Substitutions in a minibinder against a Panicum virgatum protein

The target is an endonuclease/exonuclease/phosphatase domain-containing protein from Panicum virgatum, possibly a single domain of it.

Target sequence: MNRSRNILCWNVRGINSQEKWDSIRNKIDESSCAVVCLQETKREHFDMQYIRKFAPRCLDKYDFVPSSGSSGGLLMLWSSSTFDGLVLEKHQFAITATFTSMHNLEVWKLSTIYGPCIEPSRGQFIDWLKNIQIQPIDNWLILGDFNFYRSS

Starting binder: MRRRRRRLVLVLQDGDEAIARVEYDDDTGVLTVLVDGAVVEERDVPPEDLGRAVAELIREWRRR

A model of the two together, with the target as the first chain:
């Protein structure tokens, strides 16, 4: 399934209404996850006041990639009591971070993906995939909606 | 305690539904594709070709 049961990755298709906040809160609460990755937020900015509308206080760290208008957007949340997180890079299609477990000091890398459907972002995403390289100490999880084009 | 040694794991989703898992173990050089927990494909992939192999798998999944 996944590297641990501490990660929720979910395409929320917007995060700008009370109904959506309630839905997201319920999903996060059910998961008991220490890391939460939301895609297609359709929101250009986040602060902690906004995040509290749908996330519990134990998820006290975050970073995000702004949407382009109503398109895209990524949000990554995590618990500092569980992981020491460091965001390494951000793209319109991905957030990549390293996490160090506060319990056993294991280090792992996480990339969350929302695959873009239009150029030039789509070409950039494909190039990013083609250049995946594992370093000797990497333990790297990549997950998300790669947008496999089920448009038929 | 499960320990994962120097590997890459991709979890491929379509919307909110997981459709495949791709794992790479750089000790063995084996890229494994799993659907519904069952291995459906294994390939020997040199580490330098990993990115191209992953991109190719993703393009193949477009055709389904």
């Amino acid at each position: 399934m996944n590297r641990s049961r501490n990660i929720l990755c979910w395409n929320v298709r917007g995060i700008n209404s009370q109904e959506k906040w309630d839905s997201i809160r319920n999903k996060i609460d059910e998961s008991s996850c220490a890391v939460v990755c939301l895609q297609e937020t359709k929101r250009e900015h986040f602060d902690m006041q906004y995040i509290r509308k749908f996330a519990p206080r134990c998820l006290d760290k975050y970073d995000f990639v702004p949407s382009s208008g109503s398109s895209g957007g990524l949000l990554m949340l995590w618990s500092s009591s569980t992981f020491d997180g460091l965001v390494l890079e951000k793209h319109q299609f991905a957030i990549t971070a390293t996490f160090t477990s506060m319990h056993n000091l294991e280090v792992w890398k996480l990339s969350t993906i929302y695959g873009p459907c239009i150029e030039p972002s789509r070409g950039q995403f494909i190039d990013w995939l083609k250049n995946i390289q594992i370093q000797p100490i990497d333990n790297w999880l990549i997950l998300g909606d790669f947008n496999f084009y089920r448009s038929s | 305690m499960r320990r994962r040694r120097r590997r890459l794991v991709l979890v491929l989703q379509d919307g909110d539904e997981a459709i495949a898992r791709v794992e790479y173990d750089d000790d063995t050089g084996v890229l494994t594709v799993l659907v519904d927990g069952a291995v459906v494909e294994e390939r020997d992939v040199p580490p330098e070709d990993l990115g191209r192999a992953v991109a190719e798998l993703i393009r193949e999944w477009r055709r389904r």

All structures and effects described here are model predictions, not experimental measurements.

The first design makes the substitutions I58V and R59E in the binder's helix and ranks higher than the start. R59 sits near the target's like-charged K130, whereas E59 forms a salt bridge with target R122 and rests against I126. V58 keeps isoleucine's contacts with target L129 and F146 but loses F148. The charge reversal plausibly helps, though it is not tested alone. This becomes the running best.

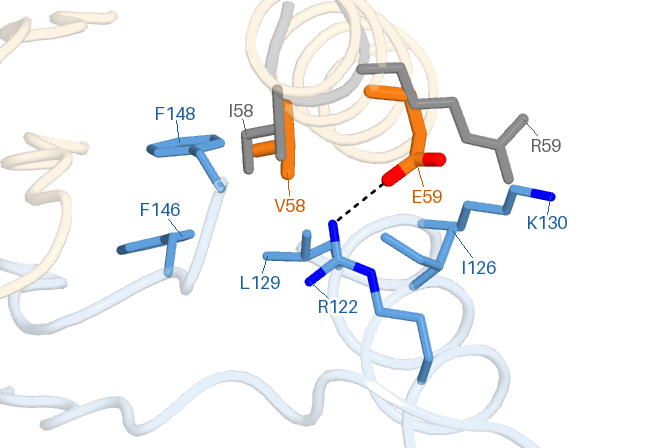
I58V and R59E near target R122, I126, K130 and F146, with old side chains gray, new ones orange and target residues blue. In every panel, a dashed line is a polar contact in that particular model; only those that persist from model to model count as bonds in the text.

With V58A and E59R, the modelled interaction gets much weaker. Alanine touches target F148 but no longer reaches L129 or F146, and arginine trades the salt bridge for likely repulsion from target K130. V58 and E59 stay.

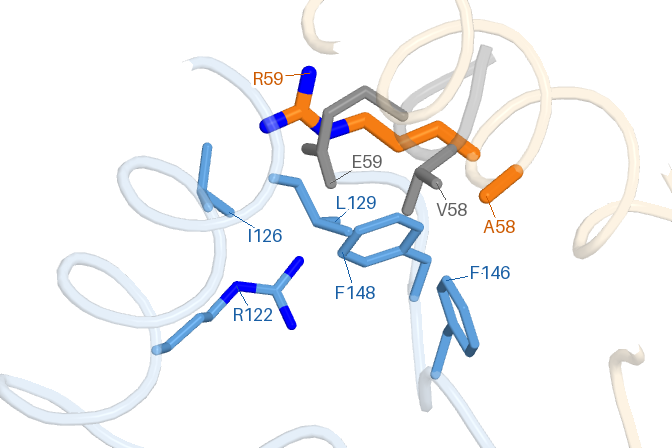
V58A and E59R with target R122, I126, L129, F146 and F148.

R7L and L8F, in the binder's first strand, are predicted to be highly damaging. L7 keeps arginine's backbone hydrogen bond to target W140 but loses the one to D138. F8 adds target I132 and I134 to leucine's contacts with W140 and I142, so broader hydrophobic contact does not rescue the pair.

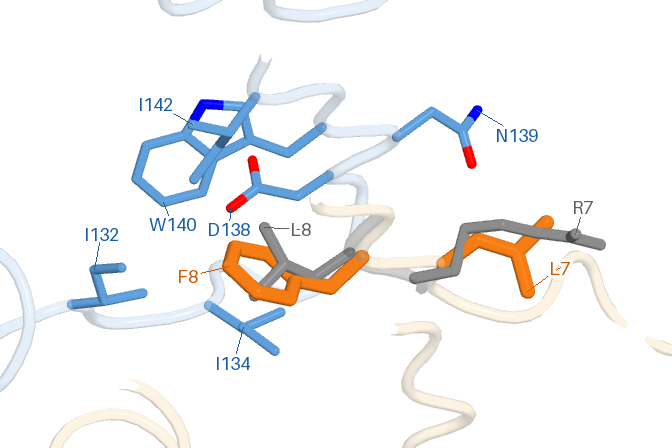
R7L and L8F with target I132, I134, D138, W140 and I142.

A design with R7Y and G15E is inferior to the running best by the score. Y7 preserves the backbone bonds to target D138 and W140. In the binder's loop, G15 bonds to target D145, while E15 turns to target N11 and R13. Binder Q13 also loses its backbone bond to target F146, suggesting that replacing the flexible glycine disturbs the end of the strand.

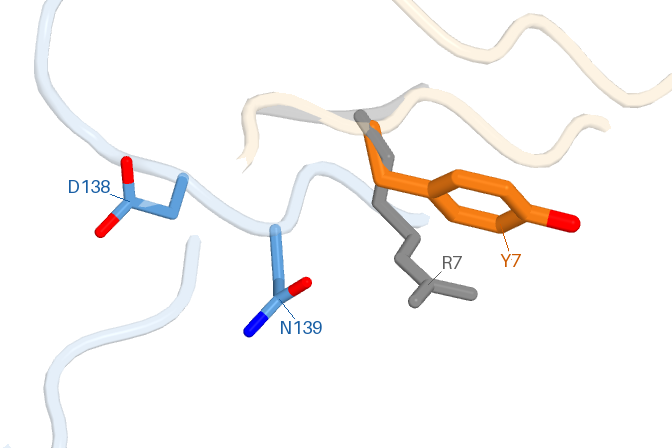
R7Y beside target D138 and N139.

The helix substitutions E59Y and R62A are predicted to weaken binding. Tyrosine gives up the salt bridge to target R122 and finds no stable partner. Alanine removes a positive charge near R122, but only grazes R122 and F148, which the long arginine lies against. Neither is kept.

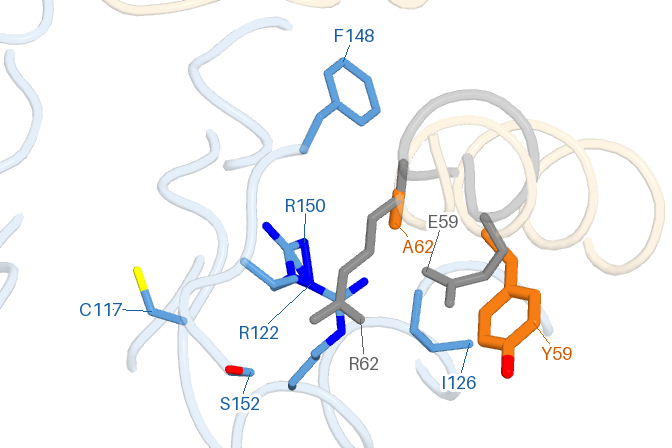
E59Y and R62A with target R122, I126, F148 and R150.

D14S with W61F is predicted to be advantageous. At the end of the first strand, serine removes a negative charge near target D145, hydrogen-bonds to the backbone of target F148 and adds contact with Y149. On the helix, F61 meets F148 as tryptophan does. The visible gains are at position 14, although either substitution could contribute. Both enter the running best.

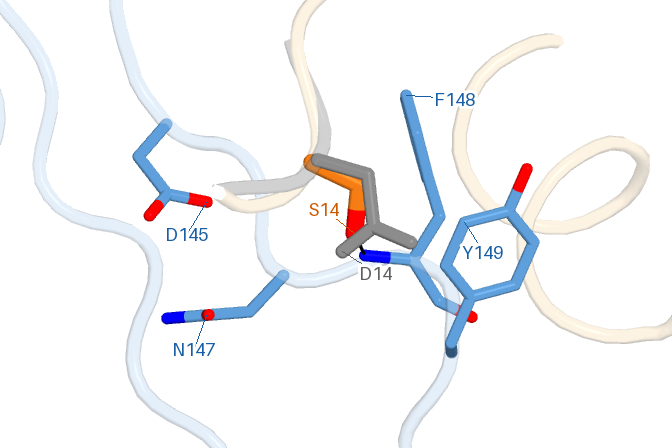
D14S with target D145, N147, F148 and Y149.

Combining Q13N, R52K, E59L and F61E ranks far lower. N13 retains glutamine's backbone bonds to target G144 and F146, and position 52 stays marginal. L59 still touches target I126 but cannot form the salt bridge, and E61 replaces a ring against target F148 with a charge that hardly reaches it. These two helix losses are the likeliest causes.

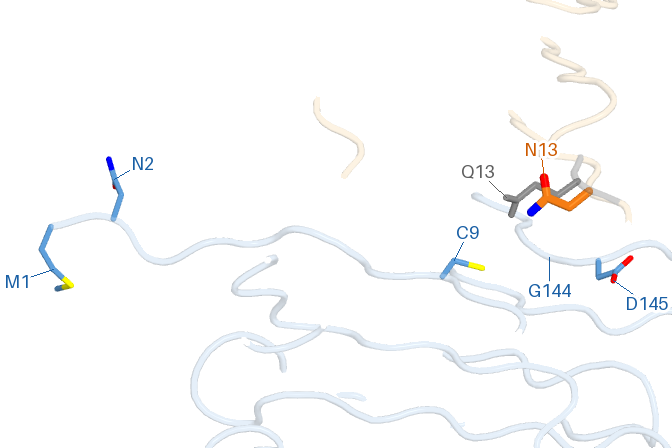
Q13N with target C9, G144 and D145.

The design carrying I19L and R62F is predicted to weaken binding. On the second strand, L19 keeps isoleucine's contacts with target F148 and Y149. F62 removes the like charge by target R122 and extends to F125, I126 and F148. That looks favorable, so the local contacts do not explain the result, though binder Q13 loses its bond to target G144 and binder L50 leaves target I132.

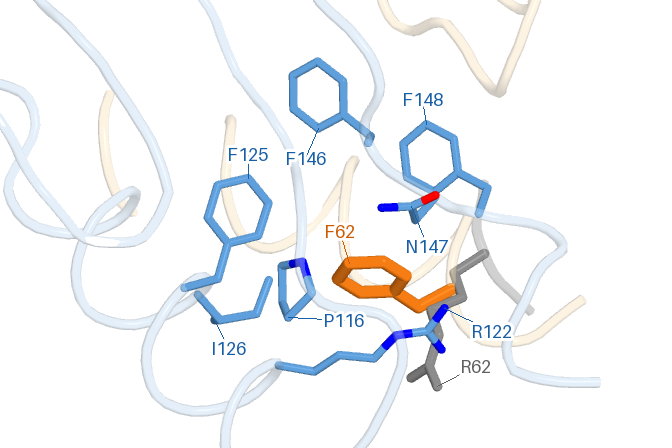
R62F with target R122, F125, I126 and F148.

L10N and E17Y together are predicted to be severely damaging, and the binder can no longer be placed reliably. In the running best, L10 lies against target I142, while E17 only brushes target Y149. A polar asparagine may be ill suited to that hydrophobic site, but the uncertain pose leaves this a guess.

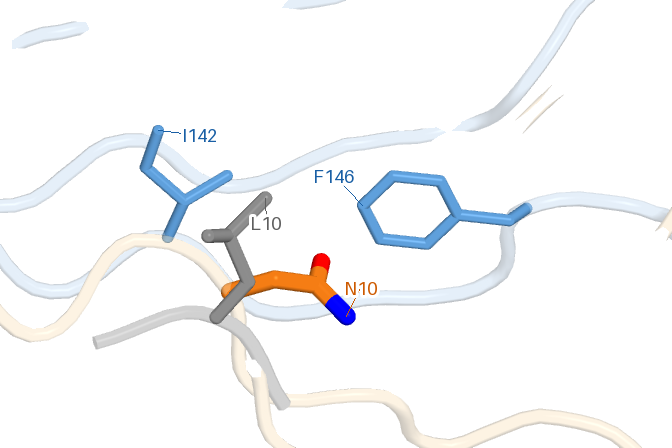
L10N near target I142 and F146, with the variant laid onto the earlier design's pose.

R4Q and R7I make the modelled interaction much weaker. Position 4, in the opening loop, has little target contact either way. Isoleucine removes a like charge near the target's R5 but, as with leucine, the backbone bond to target D138 disappears while that to W140 survives. The strand pairing may be fraying at this end.

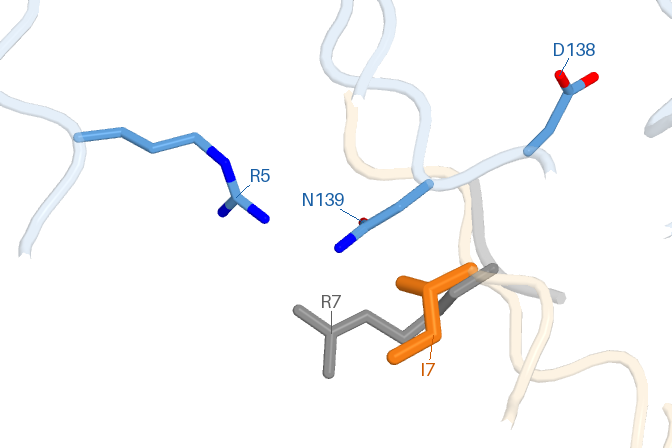
R7I with target R5, D138 and N139.

The design with R5S, L8F, D16Q and E17D is far inferior by the score. Positions 5, 16 and 17 are peripheral before and after. F8 adds target I132 to leucine's contacts, while binder L50 loses that same residue. The ring may crowd out its neighbor, although this substitution is never isolated.

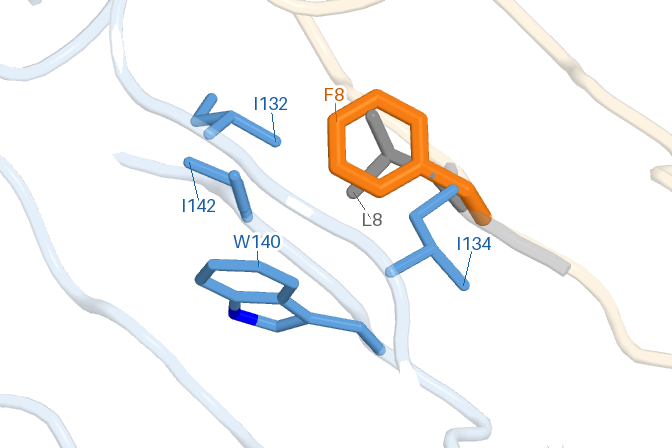
L8F among target I132, I134, W140 and I142.

Q13P with R52E ranks much lower than the running best. Proline has no backbone NH to donate, and glutamine's bonds to target G144 and F146 both vanish. Binder S14 and G15 also lose their bonds to target F148 and D145. E52 gains contact with target K130, which apparently cannot offset the disrupted strand.

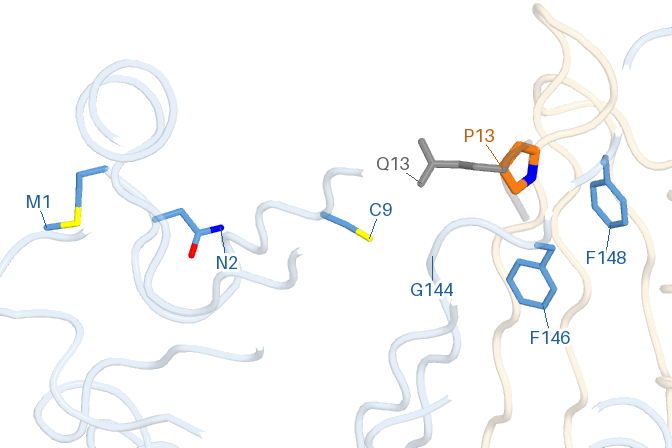
Q13P with target G144, F146 and F148.

L8Q and Q13V are predicted to weaken binding greatly, and the binder shifts on the target. Polar Q8 largely withdraws from the hydrophobic patch of target I134, W140 and I142 that leucine covers. V13 keeps the backbone bond to target G144 but not to F146. With contacts lost at both ends of the strand, either substitution could be responsible.

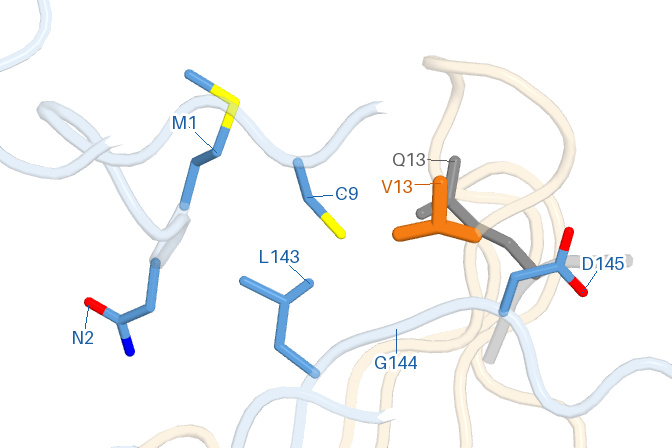
Q13V with target L143, G144 and D145.

With R5Y and V11I, the design ranks lower. Y5 loses arginine's faint contacts with target D138 and N139. I11 keeps valine's contacts with target I142 and L143, adding L141 and a backbone bond to G144. These contacts offer no clear reason for the decline, and neither substitution is kept.

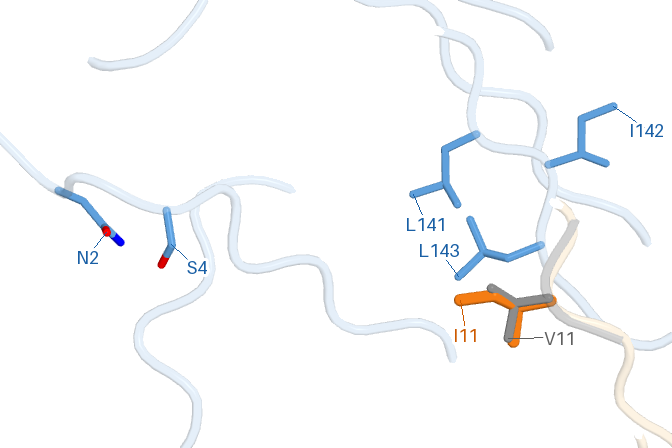
V11I with target L141, I142 and L143.

R6P, Q13S, S14D and D26R together are predicted to strengthen binding. In a binder loop, D26 has no steady partner, whereas R26 hydrogen-bonds to the backbone of target I134 and lies along I134 and P136. P6 keeps only P136 of arginine's target contacts, and S13 keeps the backbone bond to target F146 but not G144.

The restored D14 is again near the like-charged target D145, yet bonds to the backbone of both F148 and Y149. Binder D16 also gains hydrogen bonds to target W10 and N11. Credit cannot be divided among the four substitutions, and all pass into the running best.

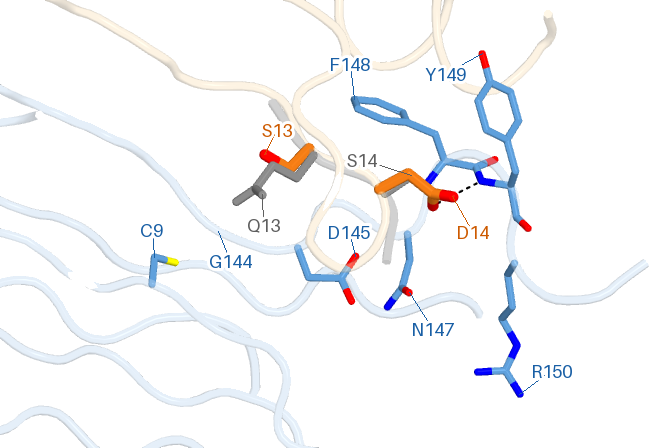
Q13S and S14D with target G144, D145, F148 and Y149.

P6V and F61M give a weaker modelled interaction. Valine loses proline's contact with target P136, and neighboring binder R7 loses its backbone bond to target D138. M61 still meets target F148, though a flexible chain may suit that ring less well than phenylalanine does. P6 and F61 stay.

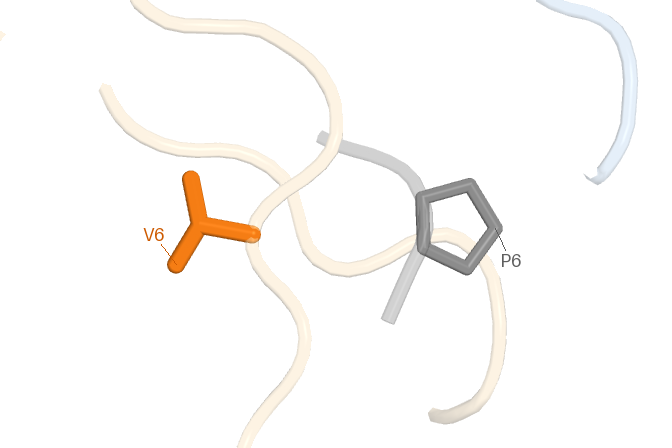
P6V, with the old binder laid onto the new pose and no target residue close enough to draw.

The set R7Y, L8W, L12H and L50V is predicted to be very damaging, and the pose moves. The backbone bond to target W140 passes from position 7 to W8, suggesting that the strand slips out of register. W8 loses leucine's hydrophobic contacts, H12 leaves target F146 and F148, and the shorter V50 keeps target I134 but not I132.

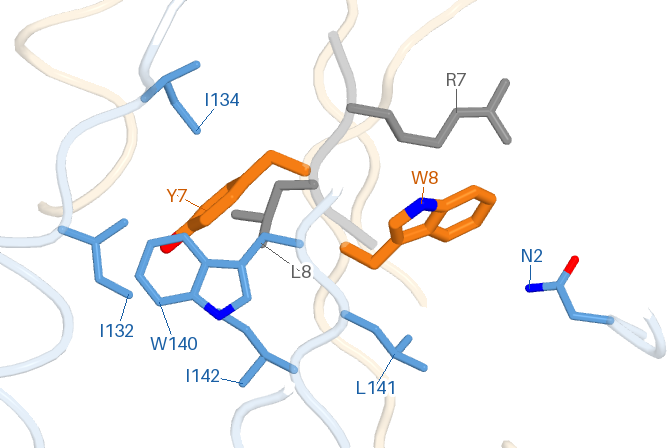
R7Y and L8W near target I134, W140 and I142, with the old binder laid onto the new pose.

S13W with D16E is markedly inferior by the score. Tryptophan lies against target L143 and G144, and its backbone bonds to G144 in place of F146. E16, only one methylene longer than aspartate, loses the hydrogen bonds to target W10 and N11. Bulk at 13 or extra length at 16 may spoil the fit around this turn.

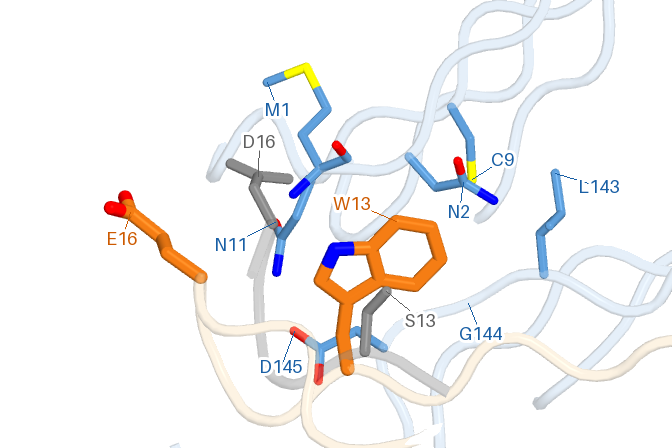
S13W and D16E with target N11, L143, G144 and D145.

The best design overall carries R6P, Q13S, D26R, I58V, R59E and W61F. It ranks far higher than the start, and its interface is predicted with confidence.

Final binder: MRRRRPRLVLVLSDGDEAIARVEYDRDTGVLTVLVDGAVVEERDVPPEDLGRAVAELVEEFRRR

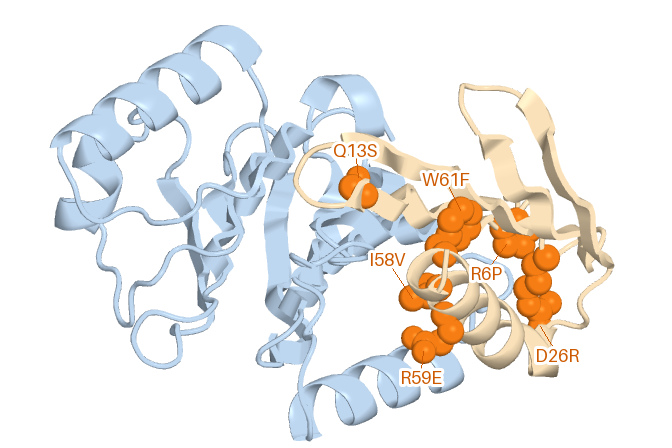
The whole final complex, with the target pale blue, the binder pale orange and side chains that differ from the start as orange spheres.

The predictions favor a binder strand, residues 7 to 13, that pairs backbone to backbone with the target between D138 and F146. They favor arginine at 7 and hydrophobic side chains along the strand: leucine at 8 against target I134, W140 and I142, leucine at 10 against I142, leucine at 12 against F146 and F148, and valines at 9 and 11. Serine or glutamine fits at 13, followed by small hydrogen-bonding residues at 14 and 16 with glycine between them. P6 and R26 cover target P136.

On the helix, the predictions favor L50 against target I132 and I134, V58 against L129 and F146, an acid at 59 for R122, phenylalanine at 61 against F148, and arginine at 62. They disfavor designs with aromatic residues at 8, polar residues at 8, 10 or 12, proline at 13, or no salt bridge from 59. Since every substitution is tested alongside others, these single-position preferences remain inferences.